# Nanobody swaps against a histidine kinase-like ATPase domain

A phenylalanine on one of the target's helices offers its ring to an incoming binder, in a site that mixes hydrophobic side chains with arginines and glutamates. The target is a histidine kinase/HSP90-like ATPase domain-containing protein from Pseudodesulfovibrio, and the binder is a nanobody. All structures and outcomes here come from models, with no experimental test.

Target sequence: MQAIVRWVVMPRRADVAIINAGLEAWMAVERFAPIDSRRLQVCVEGVFSYCVGAIRAGGGAEDIAVTLFRIDERLRVLIQHSGPPGEWDDCLKLDGCPSIKRTSFDAMGLFIARELLHSLSCDSRYDMAAGASLRTYDLAYLPGQGSVPR

Starting nanobody: QVQLVESGGGLVQAGGSLKVSCAASGRVLLLIIMAWFRQAPGKEREFVSGIWIIGLKSYADSVKGRFTISRDNTKNTVSLQMDSLKPEDTAVYYCAASDSMIFGGDDPESYAYWGQGTQVTVSS

Structure prediction before any mutation:
């Protein structure tokens, strides 16, 4: 599976705009519907912002890498960093989650993304070259799905 | 571009009830959060209630238990049912929305789209 494009940015919420501008342009060229572009952009922003929150809570400034792939009609976005796990990462590994607390906007973006995506998963692997654990959020998006929460 | 149109404002006696509604229109609508703000004469615009696309709700302390927010994601409408109204609730009520992720759902600067407002007047 070959990457279409890869962004590496500092953990600043505003910098997701760079990624989403590129994503919007690529999806327009590839003739995806504008609504599919908007849905994927919202998902990327939600998970990216969640990762920024986790990195900042750990007192760090690790870069975030975002990579776009296409497999047939499915789009995949990997969001990766070597910072600490997010508060809700374990919830992504289970089908059920505790009730969302109103006090966390980063959790809100994560669960909006989960609702709009075909699947959202998180994995962590030790990277010997970096000397740190690499967290990977795998966003699978299937265009044309009318996934509008209730 | 998103347009928001409020309706349902009016004059009501203290202790009464009123429902305000807001309809959103636009070419590509994915409204992540819709909210109500209000502004009384001589005061700053203040958050009343918000509702995220996933159905999670938030209320200002001054309206908790009296106001109920709801939204219809297929019609892109948001409504605010206001019960047990007090003269202090008198204000212009504004519909607000965002089509991107925001931080601080109670901050008016976080919202990209605004309606023109609807007057709610609660008489003693």
């Amino acid at each position: 599976m070959q990457a279409i494009v890869r962004w590496v940015v500092m953990p600043r919420r505003a910098d997701v705009a760079i990624i989403n501008a590129g994503l919007e342009a690529w999806m327009a060229v590839e003739r995806f519907a504008p609504i599919d572009s908007r849905r994927l952009q919202v998902c990327v922003e939600g998970v990216f912002s969640y990762c920024v929150g986790a990195i900042r809570a750990g007192g760090g400034a690790e870069d975030i890498a975002v990579t776009l792939f296409r497999i047939d009609e499915r789009l995949r976005v990997l969001i990766q960093h070597s910072g600490p796990p997010g508060e809700w990462d374990d919830c992504l590994k289970l089908d059920g989650c505790p009730s969302i607390k109103r006090t966390s906007f980063d959790a809100m973006g994560l669960f909006i993304a989960r609702e709009l995506l075909h699947s959202l998963s998180c994995d962590s692997r030790y990277d010997m070259a970096a000397g740190a654990s690499l967290r990977t959020y795998d966003l699978a998006y299937l265009p044309g799905q009318g996934s509008v929460p209730r | 571009q998103v347009q928001l149109v409020e309706s349902g404002g009016g004059l009501v006696q203290a202790g009464g009830s009123l429902k305000v509604s807001c309809a959103a229109s636009g070419r590509v609508l994915l409204l992540i959060i819709m909210a109500w703000f209000r502004q009384a004469p001589g005061k700053e615009r203040e958050f009343v209630s918000g509702i995220w696309i996933i159905g999670l709700k938030s209320y200002a302390d001054s309206v908790k238990g009296r106001f109920t927010i709801s939204r219809d994601n297929t019609k892109n409408t948001v409504s605010l049912q206001m019960d047990s109204l007090k003269p202090e609730d008198t204000a212009v009520y504004y519909c607000a929305a965002s089509d991107s992720m925001i931080f601080g759902g109670d901050d008016p600067e976080s919202y990209a789209y605004w309606g023109q407002g609807t007057q709610v007047t609660v008489s003693s």

Numbering runs sequentially along each chain, without an antibody scheme. At the start, the binder's CDR1 lies against target P34, I35, R38, R39 and V42. CDR2 covers that phenylalanine, F105, along with target M108 and I112, while CDR3 makes backbone hydrogen bonds to target R38 and E45. Every swap is in the binder, and each design is compared with the baseline, the best sequence so far.

## 1. G55Q

The sequence containing G55Q is predicted to bind the target more tightly. Glycine at this CDR2 position has no lasting contact, whereas glutamine hydrogen-bonds to the backbone of target R150, the last residue of the chain. The added reach and polar amide plausibly help secure that tail. G55Q enters the baseline.

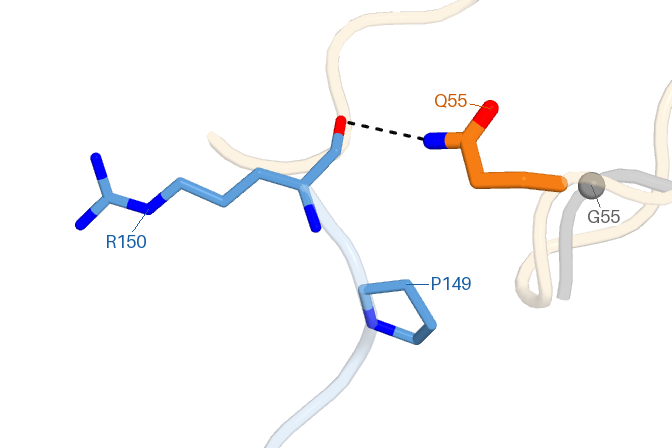
G55Q near target P149 and R150, with the old side chain in gray, the new one in orange and target residues in blue. Throughout, dashed lines are the polar contacts of just the one model drawn; the text counts only contacts that most of the models share.

## 2. D99S/I102T

The computed verdict on D99S/I102T is detrimental. In CDR3, D99 makes a backbone hydrogen bond to target R38, while S99 only grazes R38 and V42. Binder residue 102 brushes target F105 as either isoleucine or threonine. Losing the bond and a negative charge near an arginine may matter, but the two swaps cannot be separated. Neither is kept.

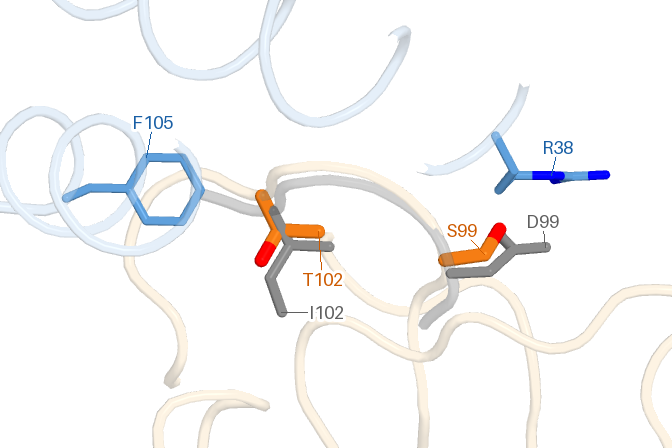
D99S/I102T with target R38 and F105.

## 3. W52V

The W52V mutant is expected to bind less avidly than the baseline. The CDR2 tryptophan spans target M108 and I112, and valine reaches only M108. Binder I54 picks up target F111, but binder V28 loses target P34, I35 and R38. A small side chain probably covers this hydrophobic patch less well than the broad indole. W52 stays.

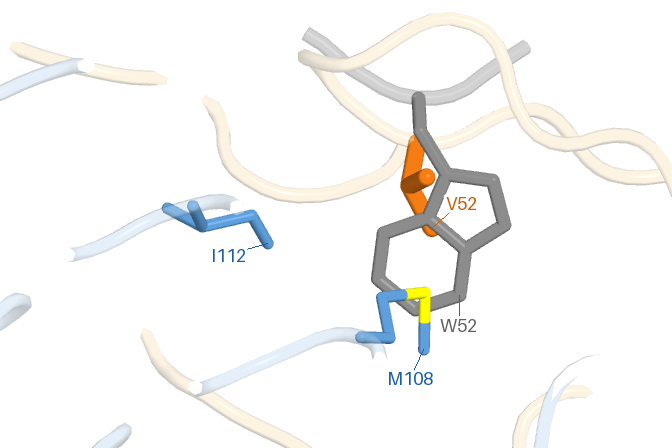
W52V with target M108 and I112.

## 4. L56V/S58Y

As a variant of the baseline, L56V/S58Y is a stronger predicted binder. In CDR2, L56 touches target R102 and M108, and the shorter valine keeps only M108. S58 skims target R102, while Y58 has no consistent partner in this model. In CDR1, L29 takes over from V28 against target I35 and R38. These contacts do not readily explain the gain, and neither swap can take the credit alone. Both carry forward.

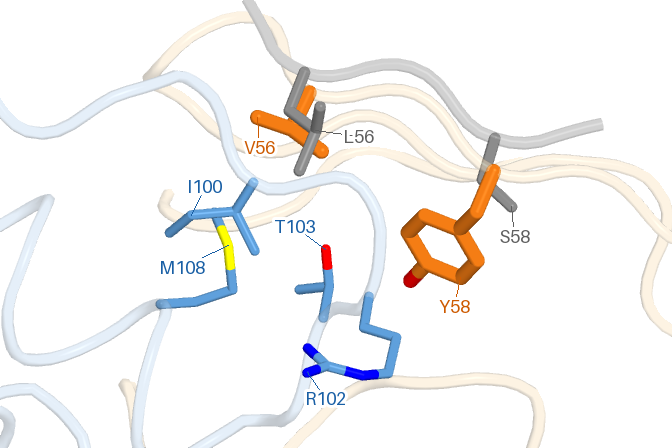
L56V/S58Y with target I100, R102, T103 and M108.

## 5. G104D

Consider G104D, which tends to improve binding in the model. This CDR3 position makes only glancing contact with target F105 before and after. Nearby, binder S100 gains a hydrogen bond to target R38. Aspartate is less flexible than glycine, so an indirect effect on loop shape is one possible reading. G104D joins the baseline.

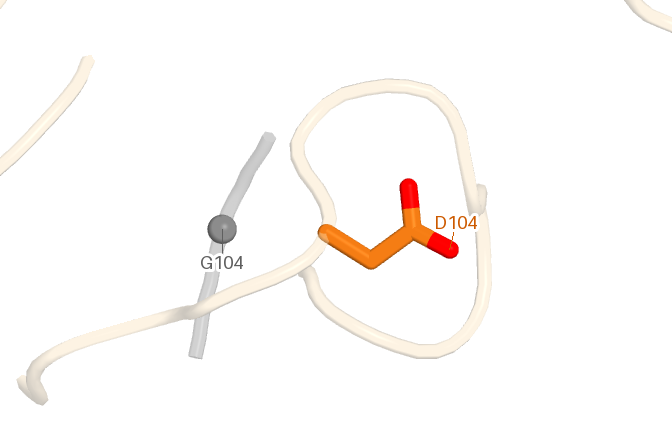
G104D, with the old binder laid onto the new pose and no target residue close enough to be drawn.

## 6. L30P/Y58L

By prediction, L30P/Y58L leaves the binder holding the target far less tightly. L30 in CDR1 rests against target R38, R39 and V42, whereas proline merely brushes R39 and L116. Y58, which in the current baseline lies against target R102 and F105, becomes a leucine that hardly reaches R102. Binder F103 also loses target S49.

Proline restricts the backbone and leucine lacks tyrosine's flat ring, so either swap could contribute. Both are dropped.

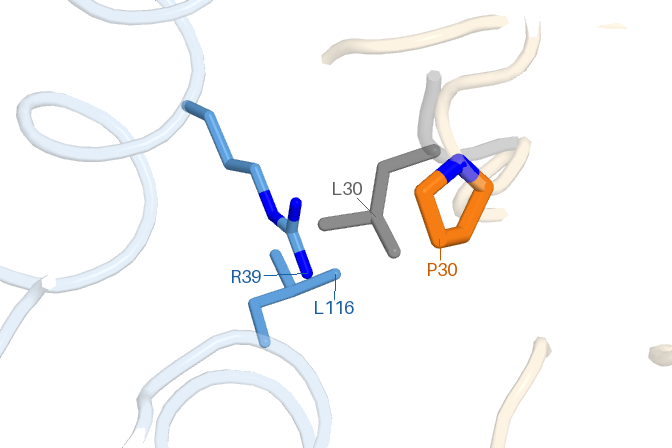
L30P near target R39 and L116, with the old binder laid onto the new pose.

## 7. Q55E

The sequence containing Q55E binds more loosely in the model. The CDR2 hydrogen bond to the backbone of target R150 disappears, and glutamate finds no replacement. Binder I53 loses target V148, and framework N73 loses its bond to the backbone of target P149. Glutamate resembles glutamine in size but, like glycine, has no side-chain hydrogen-bond donor, which suggests that the tail prefers the amide. Q55 stays.

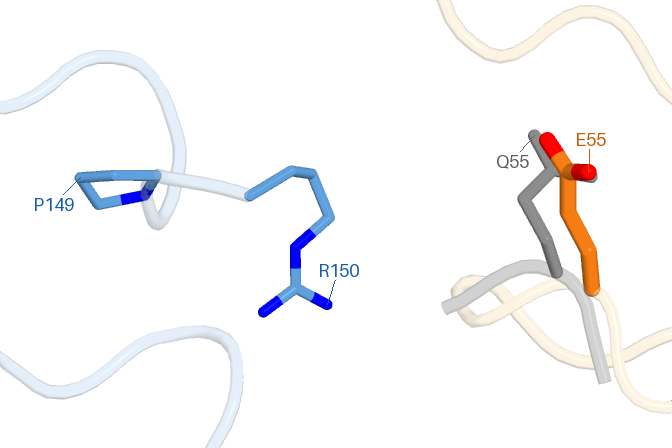
Q55E with target P149 and R150.

## 8. M101I

The predicted verdict on M101I is inconsequential. Both residues at this CDR3 position make the backbone hydrogen bond to target E45 and sit against E45 and G109. Isoleucine gives up target I112, and binder S100 loses its bond to target R38. The preserved backbone bond and hydrophobic character may be enough. The baseline keeps M101.

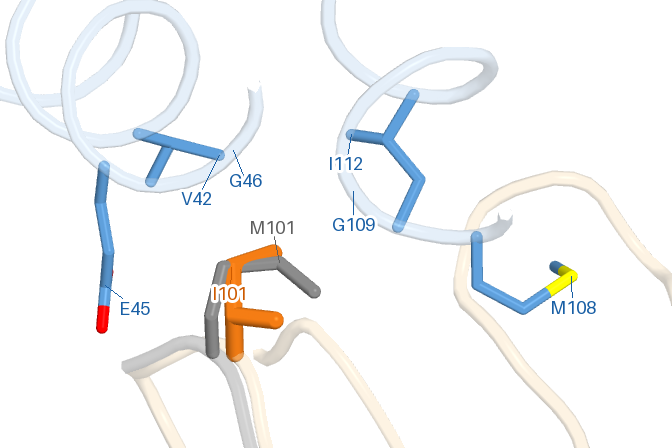
M101I among target V42, E45, G46, M108, G109 and I112.

## 9. F103L

The F103L mutant should, by the model, bind about as well as the baseline. In CDR3, phenylalanine meets target R13 and S49, while leucine retains only R13. The bond from binder S100 to target R38 goes again, at no evident cost. An aromatic ring seems optional here. F103 remains.

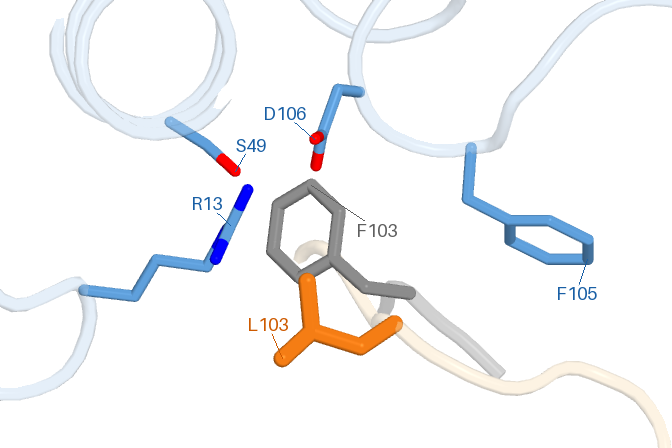
F103L with target R13, S49, F105 and D106.

## 10. S100R

As a variant of the baseline, S100R is computed to be about equally effective. The CDR3 serine hydrogen-bonds to target R38. Arginine instead forms a salt bridge with target E45 and a hydrogen bond to Q41, but brings its positive charge close to R38. Binder D99 gains a salt bridge to R38, and binder L29 and M101 add target P34 and V42, respectively. Repulsion and the cost of shedding water may cancel these gains. S100 stays.

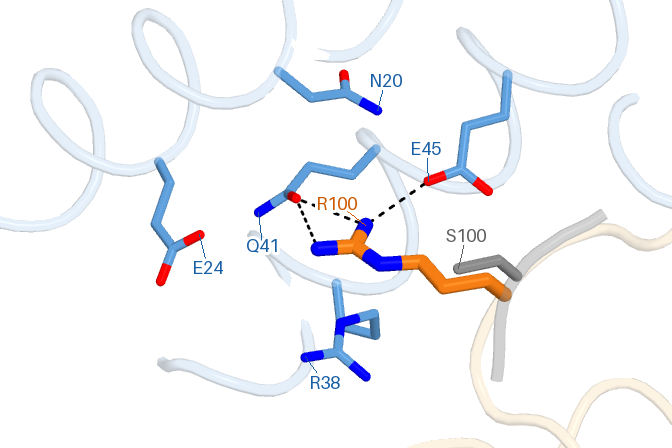
S100R with target N20, E24, R38, Q41 and E45.

## 11. D106S

Consider D106S, which tends to leave predicted binding alone. The CDR3 aspartate only skims target R102, and serine has no regular contact. The charge is probably too peripheral to matter. The baseline is unchanged.

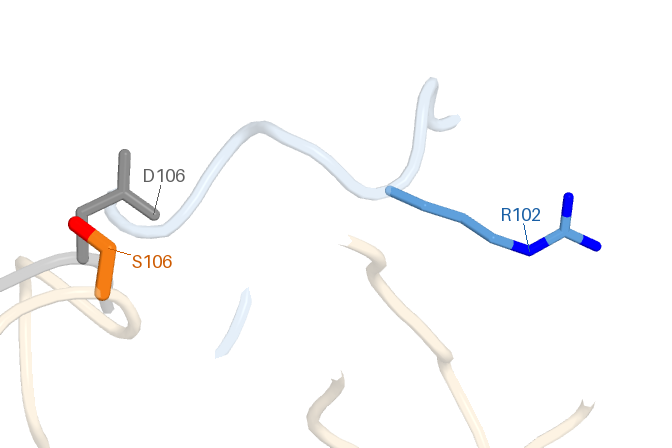
D106S near target R102.

## 12. I54S

I54S is expected to leave the binder gripping the target less tightly. In CDR2, isoleucine nestles among target M108, F111, I112 and E115, while serine makes only faint contacts there. CDR3 shifts too, gaining target E45, G46 and V16 contacts while losing others with R38, F105 and R13. A small polar side chain likely leaves this largely hydrophobic surface poorly covered. I54 stays.

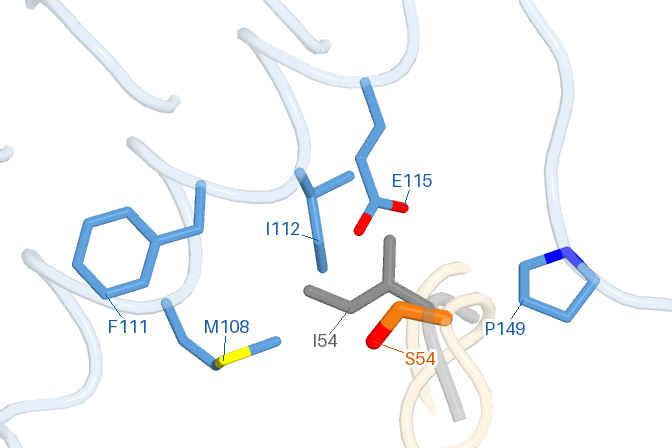
I54S among target M108, F111, I112, E115 and P149.

## 13. I32F

The sequence containing I32F is predicted to bind far more loosely. The CDR1 isoleucine touches target V42, and phenylalanine touches both V42 and R38. Binder S100 loses its bond to R38, but designs 8 and 9 tolerate that loss. The contacts alone do not explain so large a drop, though the ring may crowd a snug space. I32 stays.

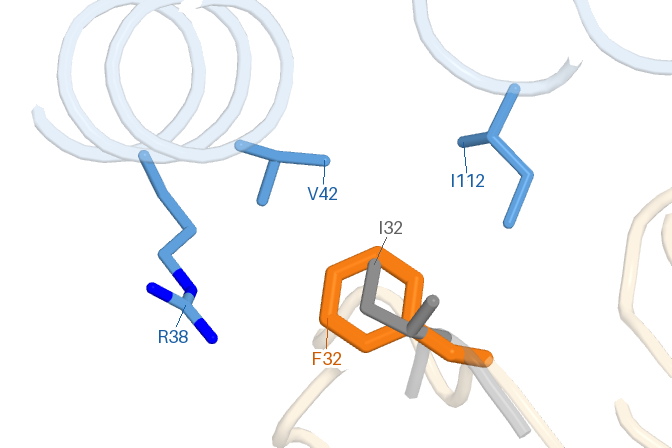
I32F with target R38, V42 and I112.

## 14. I53F

The modelled verdict on I53F is detrimental. In CDR2, isoleucine bridges target I112 on the helix and V148 in the tail. Phenylalanine trades these for L116 and P149. Both side chains are hydrophobic, so the penalty probably reflects shape. I53 stays.

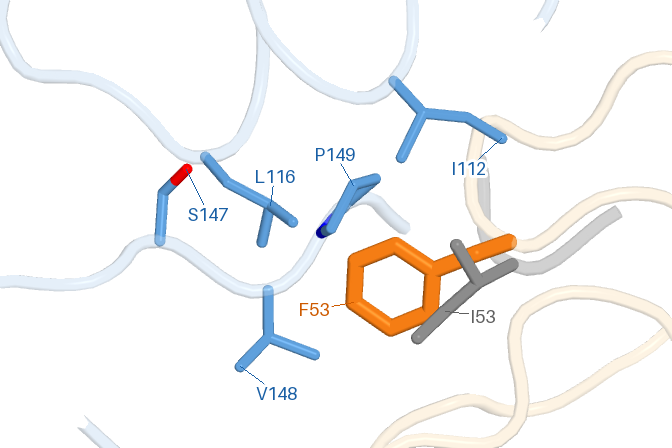
I53F with target I112, L116, S147, V148 and P149.

## 15. I33F

The I33F mutant is predicted to bind more avidly than the baseline. Isoleucine at this CDR1 position has no persistent contact, whereas phenylalanine reaches target F105. In CDR3, S100 switches from target R38 to E45, M101 adds target G46, and I102 moves from target F105 to R13. Binder I53 loses target I112. The new contact between aromatic rings plausibly drives the gain, perhaps helped by the CDR3 adjustment. I33F is kept.

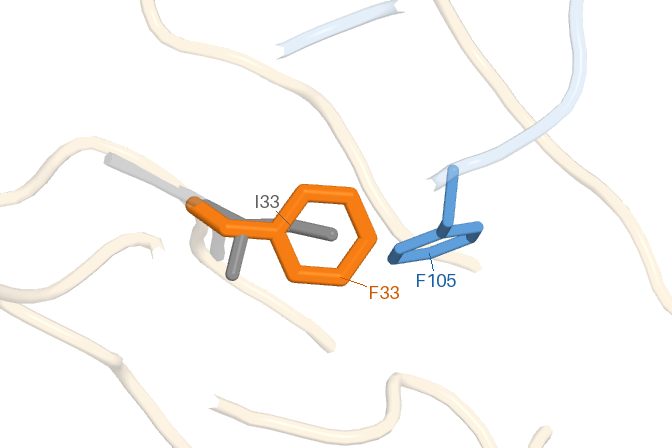
I33F with target F105.

## What this target wants

The best design overall carries I33F/G55Q/L56V/S58Y/G104D. Its predicted binding is far better than that of the start, and its interface is modelled with confidence.

Final nanobody: QVQLVESGGGLVQAGGSLKVSCAASGRVLLLIFMAWFRQAPGKEREFVSGIWIIQVKYYADSVKGRFTISRDNTKNTVSLQMDSLKPEDTAVYYCAASDSMIFDGDDPESYAYWGQGTQVTVSS

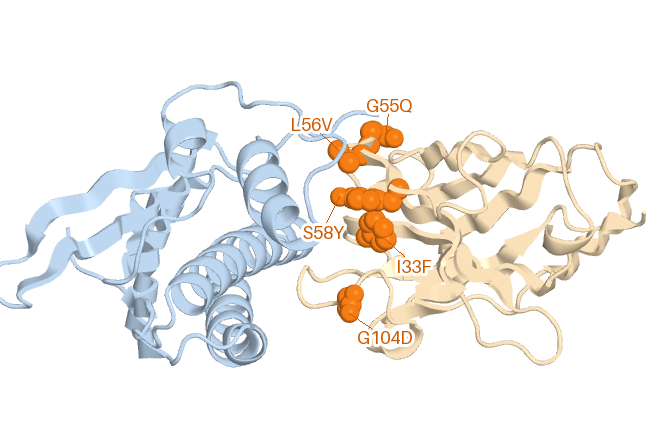
The final complex, with the target in pale blue, the binder in pale orange and side chains that differ from the start as orange spheres.

The predictions favor hydrophobic cover over target F105, M108, F111 and I112. Binder F33, W52, Y58 and F103 surround F105 with aromatic rings, while I54 and V56 add aliphatic contacts around M108. Against target P34, I35, R38, R39 and V42, the favored design places aliphatic L29, L30 and I32.

At the target's tail, the models favor binder I53 against V148 and a neutral Q55 bonding to the R150 backbone, supported by framework N73 and T74. In CDR3, D99 and M101 keep backbone bonds to target R38 and E45, and aspartate is preferred to glycine at binder 104. Binder positions 100, 101, 103 and 106 each tolerate the one alternative tried.

The predictions argue against shrinking binder W52 or I54, placing phenylalanine at 32 or 53, putting a negative charge at 55, and the pairs L30P/Y58L and D99S/I102T. Extra contacts are no guarantee of a gain: the models appear to reward side chains that fit the space available.